# Editing a nanobody against a LysM domain protein

The target is a LysM peptidoglycan-binding domain-containing protein from Micrococcales.

Target sequence: MGYGIGLPADGPGDCAGPAELFIGTWDGKSITEMLRPENVVDMGPREFAEGEVDYDGQGRVATYTVAAGDVVGVIGERLCIYNGVMIANLNGHKGDEPIQPGEVLVINPEAVPGFEYEDPYG

Starting nanobody, numbered sequentially along its chain: EVQLVESGGGLVQPGGSLRLSCTTSTSSDIILITGWYRQAPGKQRELVASINRRGKLEYADSMKGRFTISRDNARNTVFLEMNNLTTEDTAVYYCNAPAVDDDLEFYPYWGQGTQVTVSS

Computed backbone of the complex, before any changes:
């Protein structure tokens, strides 16, 4: 008996701990990692984060398909990701470039085979 | 903090083989990449091979086909299998592990190095 309608006290406001997206460089190579990926949990749709979450074959959150009106920071909050705005950078957006409805955002690079990071700034 | 212990270096004849090991200490730091670098006398330190958390491998072009990097997560150990060695492979080999600590600060940890000497 997993989740049900009367969720336990560890519902949407009770992330086990924050996950964090790391984007950096070592020896000319880009590093993209979801730190503490076990903490990435879908806490459920809410205003500004109504898109679809998809999982890999191991049950890890892999991608998020953007719904109209979604805001990347709120997507991060829905998924227990402390620095959720970095999801946009991971997916090739720079500065305040908006995410677009229907766009598939990679959330955990480890959960998406063949993902290649393209630094949006060059 | 992460401690790295290299082993497996030594003297070998041309055409021979060696296996280097790099064992990492248990730590709350998150290791992002583990790699092998080498430095021959009078030369700059150069990448030999690396393996990231997803298992993606990278080799310097000159080492492709002769060297193999692999990882044993159960033992916290990364290996470098070196085959068909020549005198040009003589160098100190360093294990390298860039990592992130609990405060999300980035530290590129290095081992002390292990000598590989290829000589008749």
């Amino acid at each position: 008996m997993g989740y049900g309608i009367g969720l336990p006290a560890d519902g949407p406001g009770d992330c086990a701990g924050p996950a964090e997206l790391f984007i950096g460089t070592w020896d000319g190579k880009s590093i993209t990692e979801m730190l503490r990926p076990e903490n990435v949990v879908d806490m459920g749709p809410r205003e500004f984060a109504e898109g679809e979450v998809d999982y890999d074959g191991q049950g890890r959150v892999a991608t998020y398909t953007v719904a109209a009106g979604d805001v990347v920071g709120v997507i991060g909050e829905r998924l227990c990701i402390y620095n959720g705005v970095m999801i946009a950078n991971l997916n090739g957006h720079k500065g305040d470039e908006p995410i677009q409805p229907g766009e598939v955002l990679v959330i955990n690079p480890e959960a998406v085979p063949g993902f290649e990071y393209e630094d949006p700034y060059g | 903090e992460v401690q790295l212990v290299e082993s497996g270096g030594g003297l070998v004849q041309p055409g021979g083989s060696l296996r280097l090991s790099c064992t990492t200490s248990t730590s709350s730091d998150i290791i992002l990449i583990t790699g092998w670098y080498r430095q021959a006398p009078g030369k700059q330190r150069e990448l030999v091979a690396s393996i990231n958390r997803r298992g993606k491998l990278e080799y310097a072009d000159s080492m492709k086909g002769r060297f193999t990097i692999s990882r044993d997560n159960a033992r916290n150990t990364v290996f470098l299998e070196m085959n068909n060695l020549t005198t040009e492979d003589t160098a100190v080999y360093y294990c390298n592990a860039p990592a992130v600590d609990d405060d999300l600060e980035f530290y590129p940890y290095w081992g002390q190095g292990t000598q590989v000497t290829v000589s008749s």

All structures here, and every verdict on whether an edit helps, harms or preserves binding, are computed rather than measured.

## CDR3, its neighbors and the target's aromatic residues

Trial 1 combines R53N, L104I and F106Y, and the variant is predicted to bind far worse than the start. In the starting binder, R53 of CDR2 forms a salt bridge with target E33, while in CDR3, L104 rests against target E20 and F106 against target F22 and W26. Asparagine removes a complementary charge, and tyrosine adds a polar hydroxyl near aromatic rings. Either could be costly, but the variant has no reliable pose to inspect. The start remains the parent sequence, the design on which further edits are made.

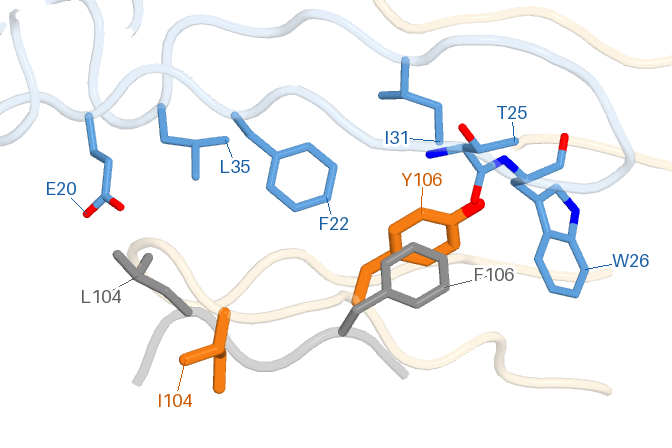
F106Y and L104I are overlaid on the parent's pose, with old side chains gray, new ones orange and target residues, including E20, F22 and W26, blue. Only one of the repeated predictions is pictured each time, with dashes for its possible hydrogen bonds; only those that persist from model to model count as bonds in the text.

Trial 2 makes P98L, E105S and F106M, leaving the nanobody less likely to bind, by the model. All lie in CDR3, where P98 and F106 both touch target W26 and E105 has no lasting partner. Replacing two rings with more flexible chains may loosen the fit around the tryptophan, though the new contacts cannot be placed with confidence. The edits are dropped.

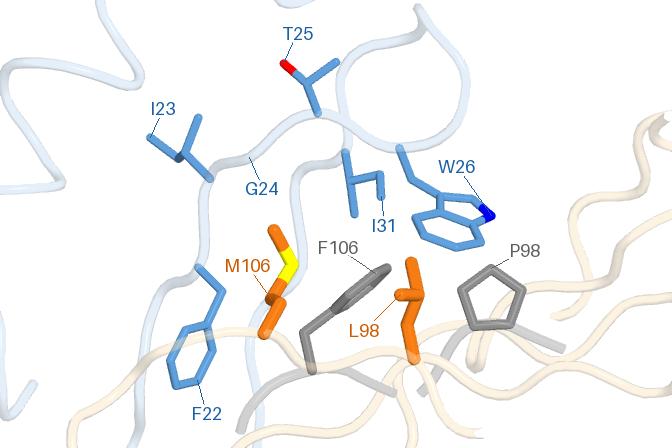
F106M and P98L are shown near target F22, W26 and I31.

With L32V, K56L and P98E, trial 3 is predicted to bind far worse. In the parent sequence, L32 of CDR1 lies against target F22, I31 and E33, whereas K56 of CDR2 makes no consistent contact. Valine has a shorter reach than leucine, and glutamate at 98 would bring a charge beside target W26. Both are plausible liabilities, but no dependable pose distinguishes them, and the parent sequence stands.

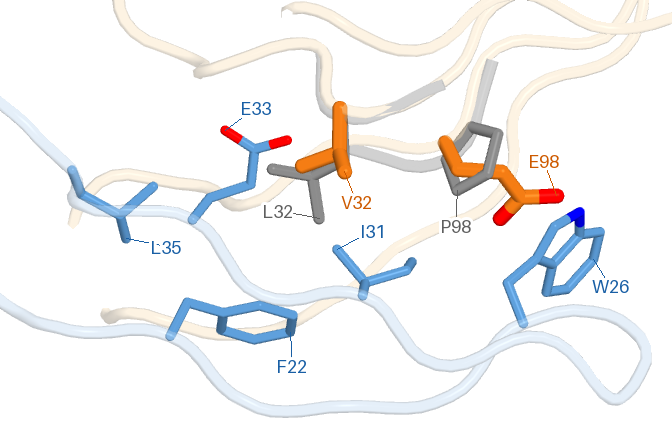
L32V and P98E are superimposed on the parent's pose beside target F22, W26, I31 and E33.

Trial 4 pairs E58R with F106M and is predicted to bind better. Binder M106 keeps the phenylalanine's contacts with target F22 and W26, so an aromatic ring appears unnecessary there. In CDR2, E58 only grazes target K29, while R58 lies against it despite their like charges. The added packing may outweigh that repulsion, but neither edit is tested alone. Both enter the parent sequence.

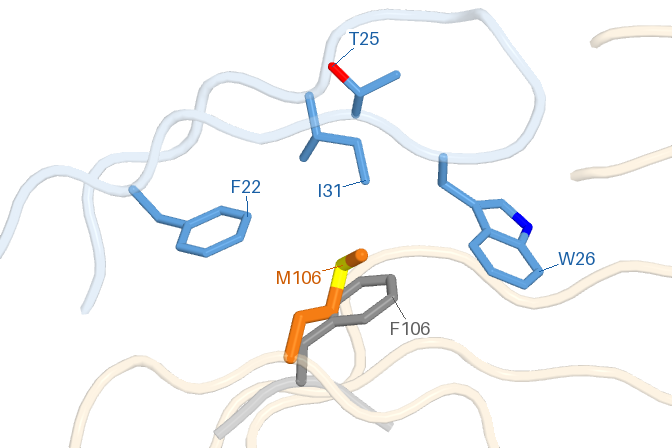
F106M is shown among target F22, T25, W26 and I31.

## CDR1 and CDR2 around target E33

Trial 5 introduces R53K and R58K, and the model finds binding less likely. Binder K53 still touches target E33 but lacks the arginine's salt bridge, and neighboring R54 loses its own bridge to E33. Binder K58 stays near the positive charge of target K29 without packing against it. A new contact between binder V100 and target L35 apparently fails to compensate. Preserving charge does not guarantee the same interactions, and both arginines stay.

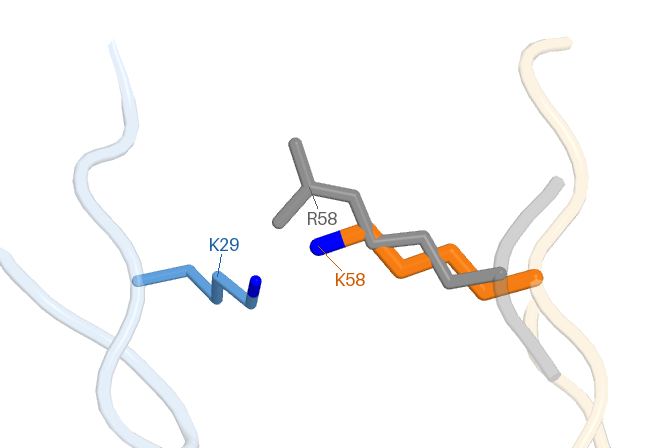
R58K is shown next to target K29.

Trial 6, carrying R53T, P98M and L104H, is predicted to bind worse. The short, neutral T53 scarcely reaches target E33, while M98 maintains contact with target W26. Binder H104 hydrogen-bonds to target E20 and touches target Y82 as well. The nanobody also shifts, gaining some packing but losing the hydrogen bond from its Y37 to target D27 and contacts with target I31 and K29. These losses and the missing salt bridge may outweigh the gains. None of the edits is kept.

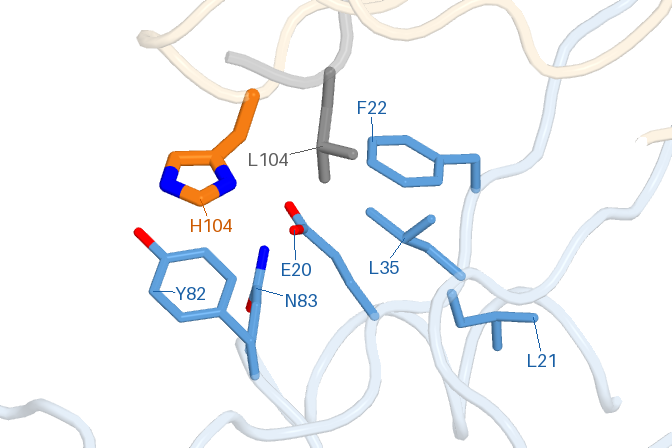
L104H is shown with nearby target residues, including E20, F22 and Y82.

In trial 7, I30L and R54L make binding far less likely, by the model. Binder I30, in CDR1, normally touches target L35. Binder R54 hydrogen-bonds to the backbone of target T32, pairs with the charge of E33 and leans on E110. Leucine can supply neither polar interaction, which suggests a cause, although the pose is uncertain and I30L may contribute. The parent sequence is unchanged.

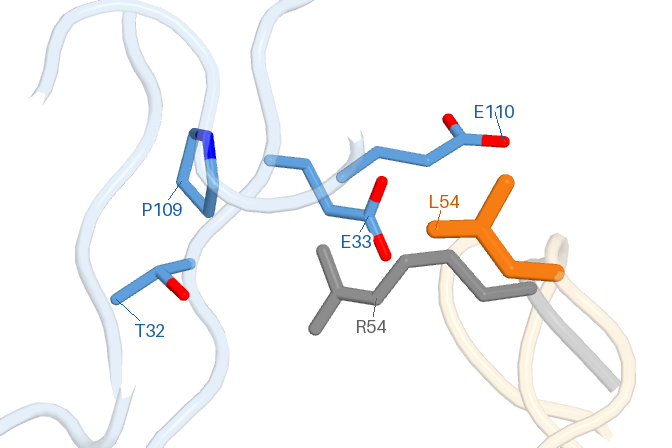
R54L is overlaid on the parent's pose near target T32, E33, P109 and E110.

Trial 8 tests L32Y with P98W, and the prediction is far worse binding. In the parent sequence, L32 fits against target F22 and I31, and P98 against target W26. Large aromatic side chains may crowd these spots, but the model settles on no reliable arrangement that would show this. Both edits are discarded.

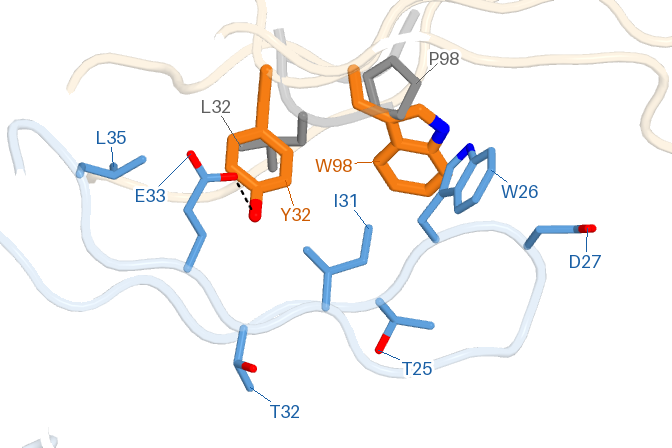
L32Y and P98W are shown near target W26, I31 and E33.

Trial 9 brings together L32Y, R53K and R54H and is predicted to bind far worse. The edits alter the binder's hydrophobic contact with target F22 and I31 along with both arginines that bridge to target E33. Tyrosine at 32 is shared with trial 8 and is therefore a suspect, but without a trustworthy pose this trial cannot separate it from the CDR2 edits. The parent sequence stays.

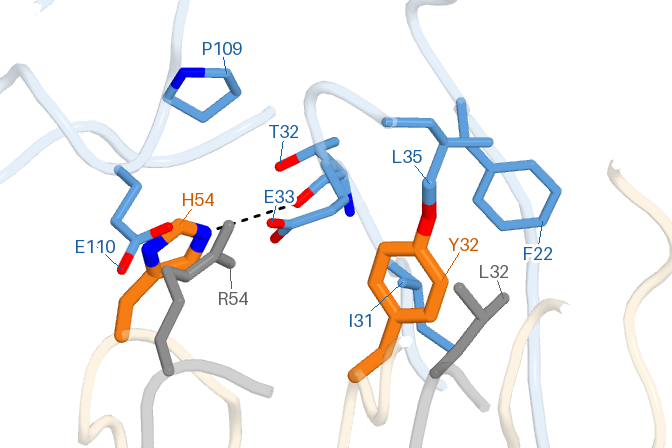
L32Y and R54H are shown with target F22, I31, E33 and E110.

## The contacts with target E33 and W26

Trial 10 makes R53K and P108D, and the model rates the variant far less likely to bind. Binder K53 touches target E33 without the former salt bridge. Near the end of CDR3, P108 sits against target W26, which D108 hardly reaches. The tryptophan also loses its hydrogen bond with binder Y37 and its packing with binder N96, although Y37 now lies against it. A carboxylate probably suits this largely nonpolar site poorly. Neither edit is retained.

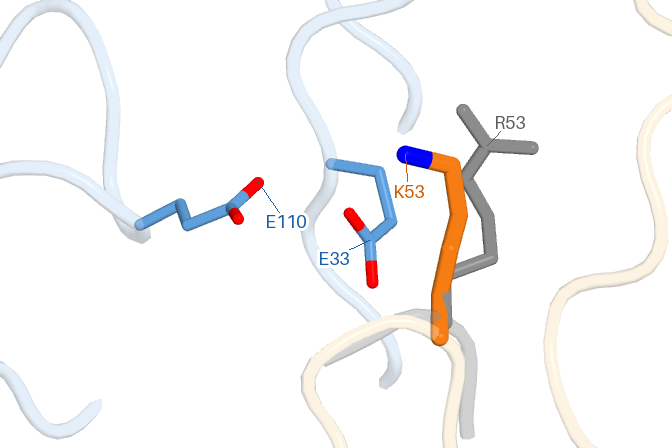
R53K is shown beside target E33 and E110.

The edits of trial 11 are L32I, R53I and L104F, and predicted binding is far worse. Binder I32 keeps target I31 but loses F22, perhaps because isoleucine branches closer to the backbone than leucine. Binder I53 touches target E33 but cannot pair with its charge, and F104 simply takes over leucine's contact with target E20. The losses seem to outweigh an added contact between binder V100 and target L35, and the variant is set aside.

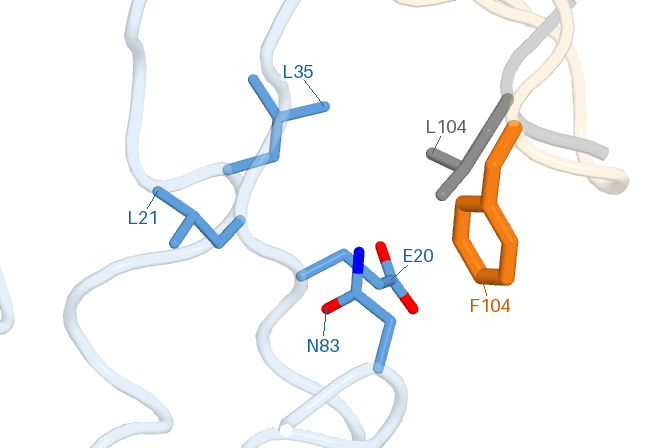
L104F is shown among target E20, L21, L35 and N83.

Trial 12 combines R53N and P108G and is far less likely to bind, by the model. Asparagine cannot replace the salt bridge to target E33. Glycine removes the ring that meets target W26 and may make CDR3 more flexible. These explanations rest on the old contacts, since the new pose is unresolved. The parent sequence carries on.

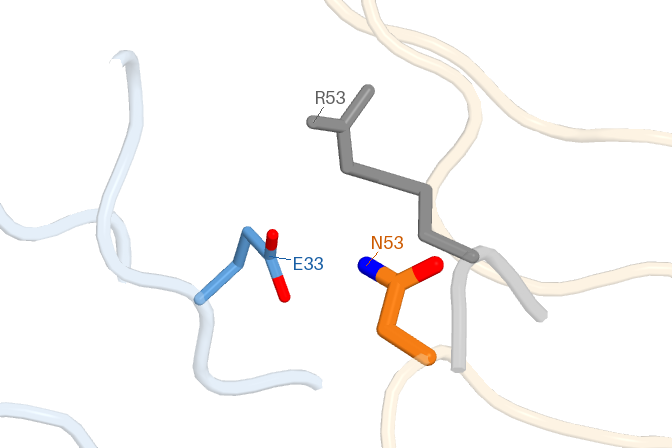
R53N is shown beside target E33.

Trial 13 applies R53K and R54H, and the nanobody is predicted to bind better. This time K53 preserves the salt bridge to target E33. Binder H54 gives up the arginine's salt bridge and its bond to the target T32 backbone, but hydrogen-bonds to E33 and lies against both E33 and E110. Because K53 lacks the bridge beside R54 in trials 5 and 10, its value may depend on its neighbor. Both edits join the parent sequence. Trial 9 differs from this variant only by L32Y, which ties that large predicted loss to the tyrosine.

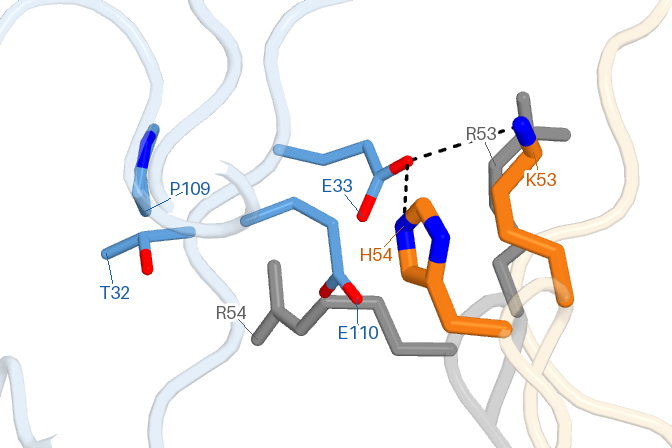
R54H and R53K are shown with target T32, E33, P109 and E110.

## CDR3 along target W26, F22 and E20

Trial 14 introduces K56H, D103V and P108A and is predicted to bind worse. Binder H56 just brushes target E110, where lysine had no stable contact, and position 103 has no regular partner before or after. Binder A108 still meets target W26, but the tryptophan loses its hydrogen bond with binder N96 and its contact with framework W110. This looser enclosure may matter, though no single edit can be blamed. The variant is not carried forward.

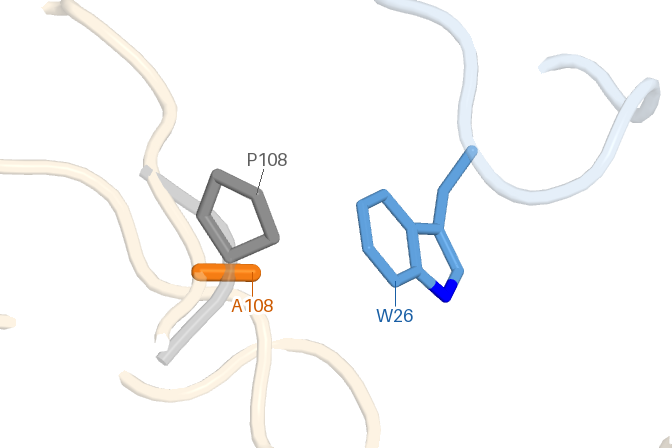
P108A is shown against target W26.

Trial 15, with S28G, P98V and P108A, is more likely to bind, by the model. Position 28 in CDR1 makes no lasting contact as either residue. Binder V98 and A108 both rest on target W26, as the prolines did, while binder N96 loses its hydrogen bond and packing there. The contacts do not explain the gain. They do suggest that the N96 bond is dispensable, and unlike in trial 14, binder W110 keeps its contact. All three edits pass into the parent sequence.

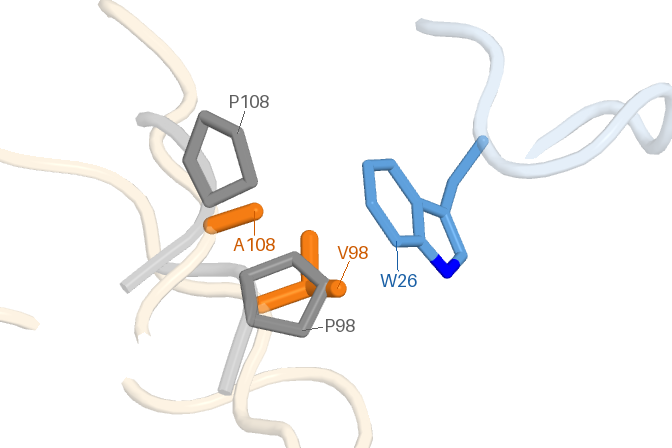
P98V and P108A are shown beside target W26.

In trial 16, L32N and A108Y give a nanobody predicted to bind far worse. Asparagine puts a polar amide where L32 meets target F22 and E33, and tyrosine puts a large ring where alanine fits against target W26. Lost hydrophobic packing and crowding are both plausible, with no credible pose to decide between them. The edits are dropped.

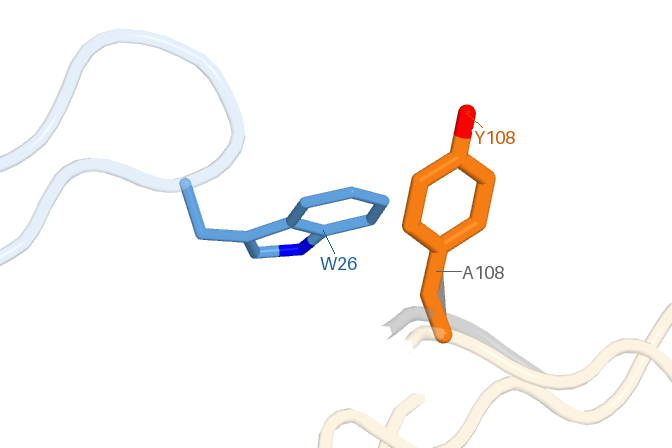
A108Y is superimposed on the parent's pose next to target W26.

Trial 17 pairs V100K with L104E, and the model finds binding far less likely. Binder V100 normally touches target F22, and L104 touches target E20. Lysine would bring a charge to a nonpolar contact, while glutamate could repel E20, although the variant cannot be placed reliably. The parent sequence is retained.

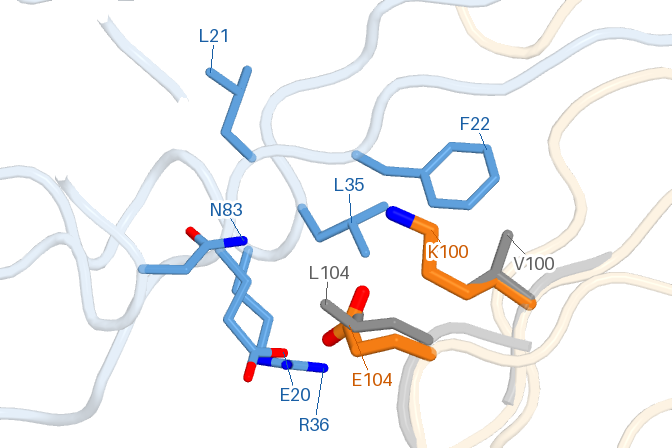
L104E and V100K are overlaid on the parent's pose near target E20, F22, L35 and R36.

## The whole interface

The best design comes from trial 15 and is predicted to bind far better than the start. It carries S28G, R53K, R54H, E58R, P98V, F106M and P108A.

Final sequence: EVQLVESGGGLVQPGGSLRLSCTTSTSGDIILITGWYRQAPGKQRELVASINKHGKLRYADSMKGRFTISRDNARNTVFLEMNNLTTEDTAVYYCNAVAVDDDLEMYAYWGQGTQVTVSS

Its interface is modelled with confidence. Here binder R58, besides touching target K29, forms a salt bridge with target D27 and a hydrogen bond to that residue's backbone, a possible reason why arginine suits the position.

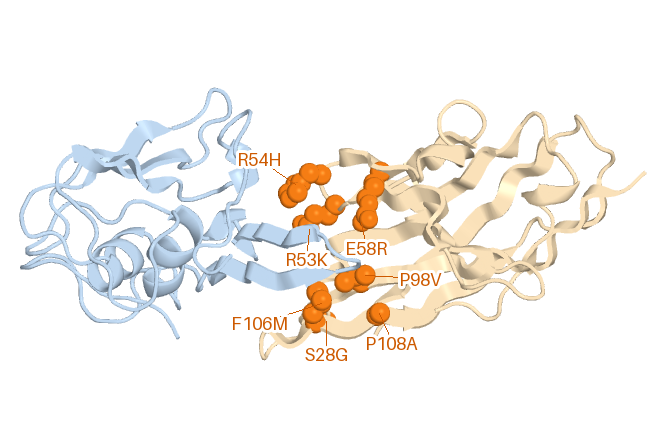
The final complex is shown with the target pale blue, the binder pale orange and side chains that differ from the start as orange spheres.

The predictions favor a binder that covers target F22 and W26 with mostly nonpolar side chains of modest size: V98, V100, M106 and A108. Framework W110 adds packing on W26, and framework Y37 hydrogen-bonds to target W26 and D27. They also favor keeping leucine at binder positions 32 and 104, with binder I30 and I33 resting on target L35 and I31. Target E33 and D27 are best served by positive charges and hydrogen-bond partners, namely K53 together with H54, and R58.

The clearest thing to avoid is tyrosine at binder position 32. On the weaker evidence of combined edits, the predictions also disfavor an uncharged residue at 53, leucine at 54, large aromatic rings at 98 or 108, glycine at 108, and charges at 98, 100, 104 or 108.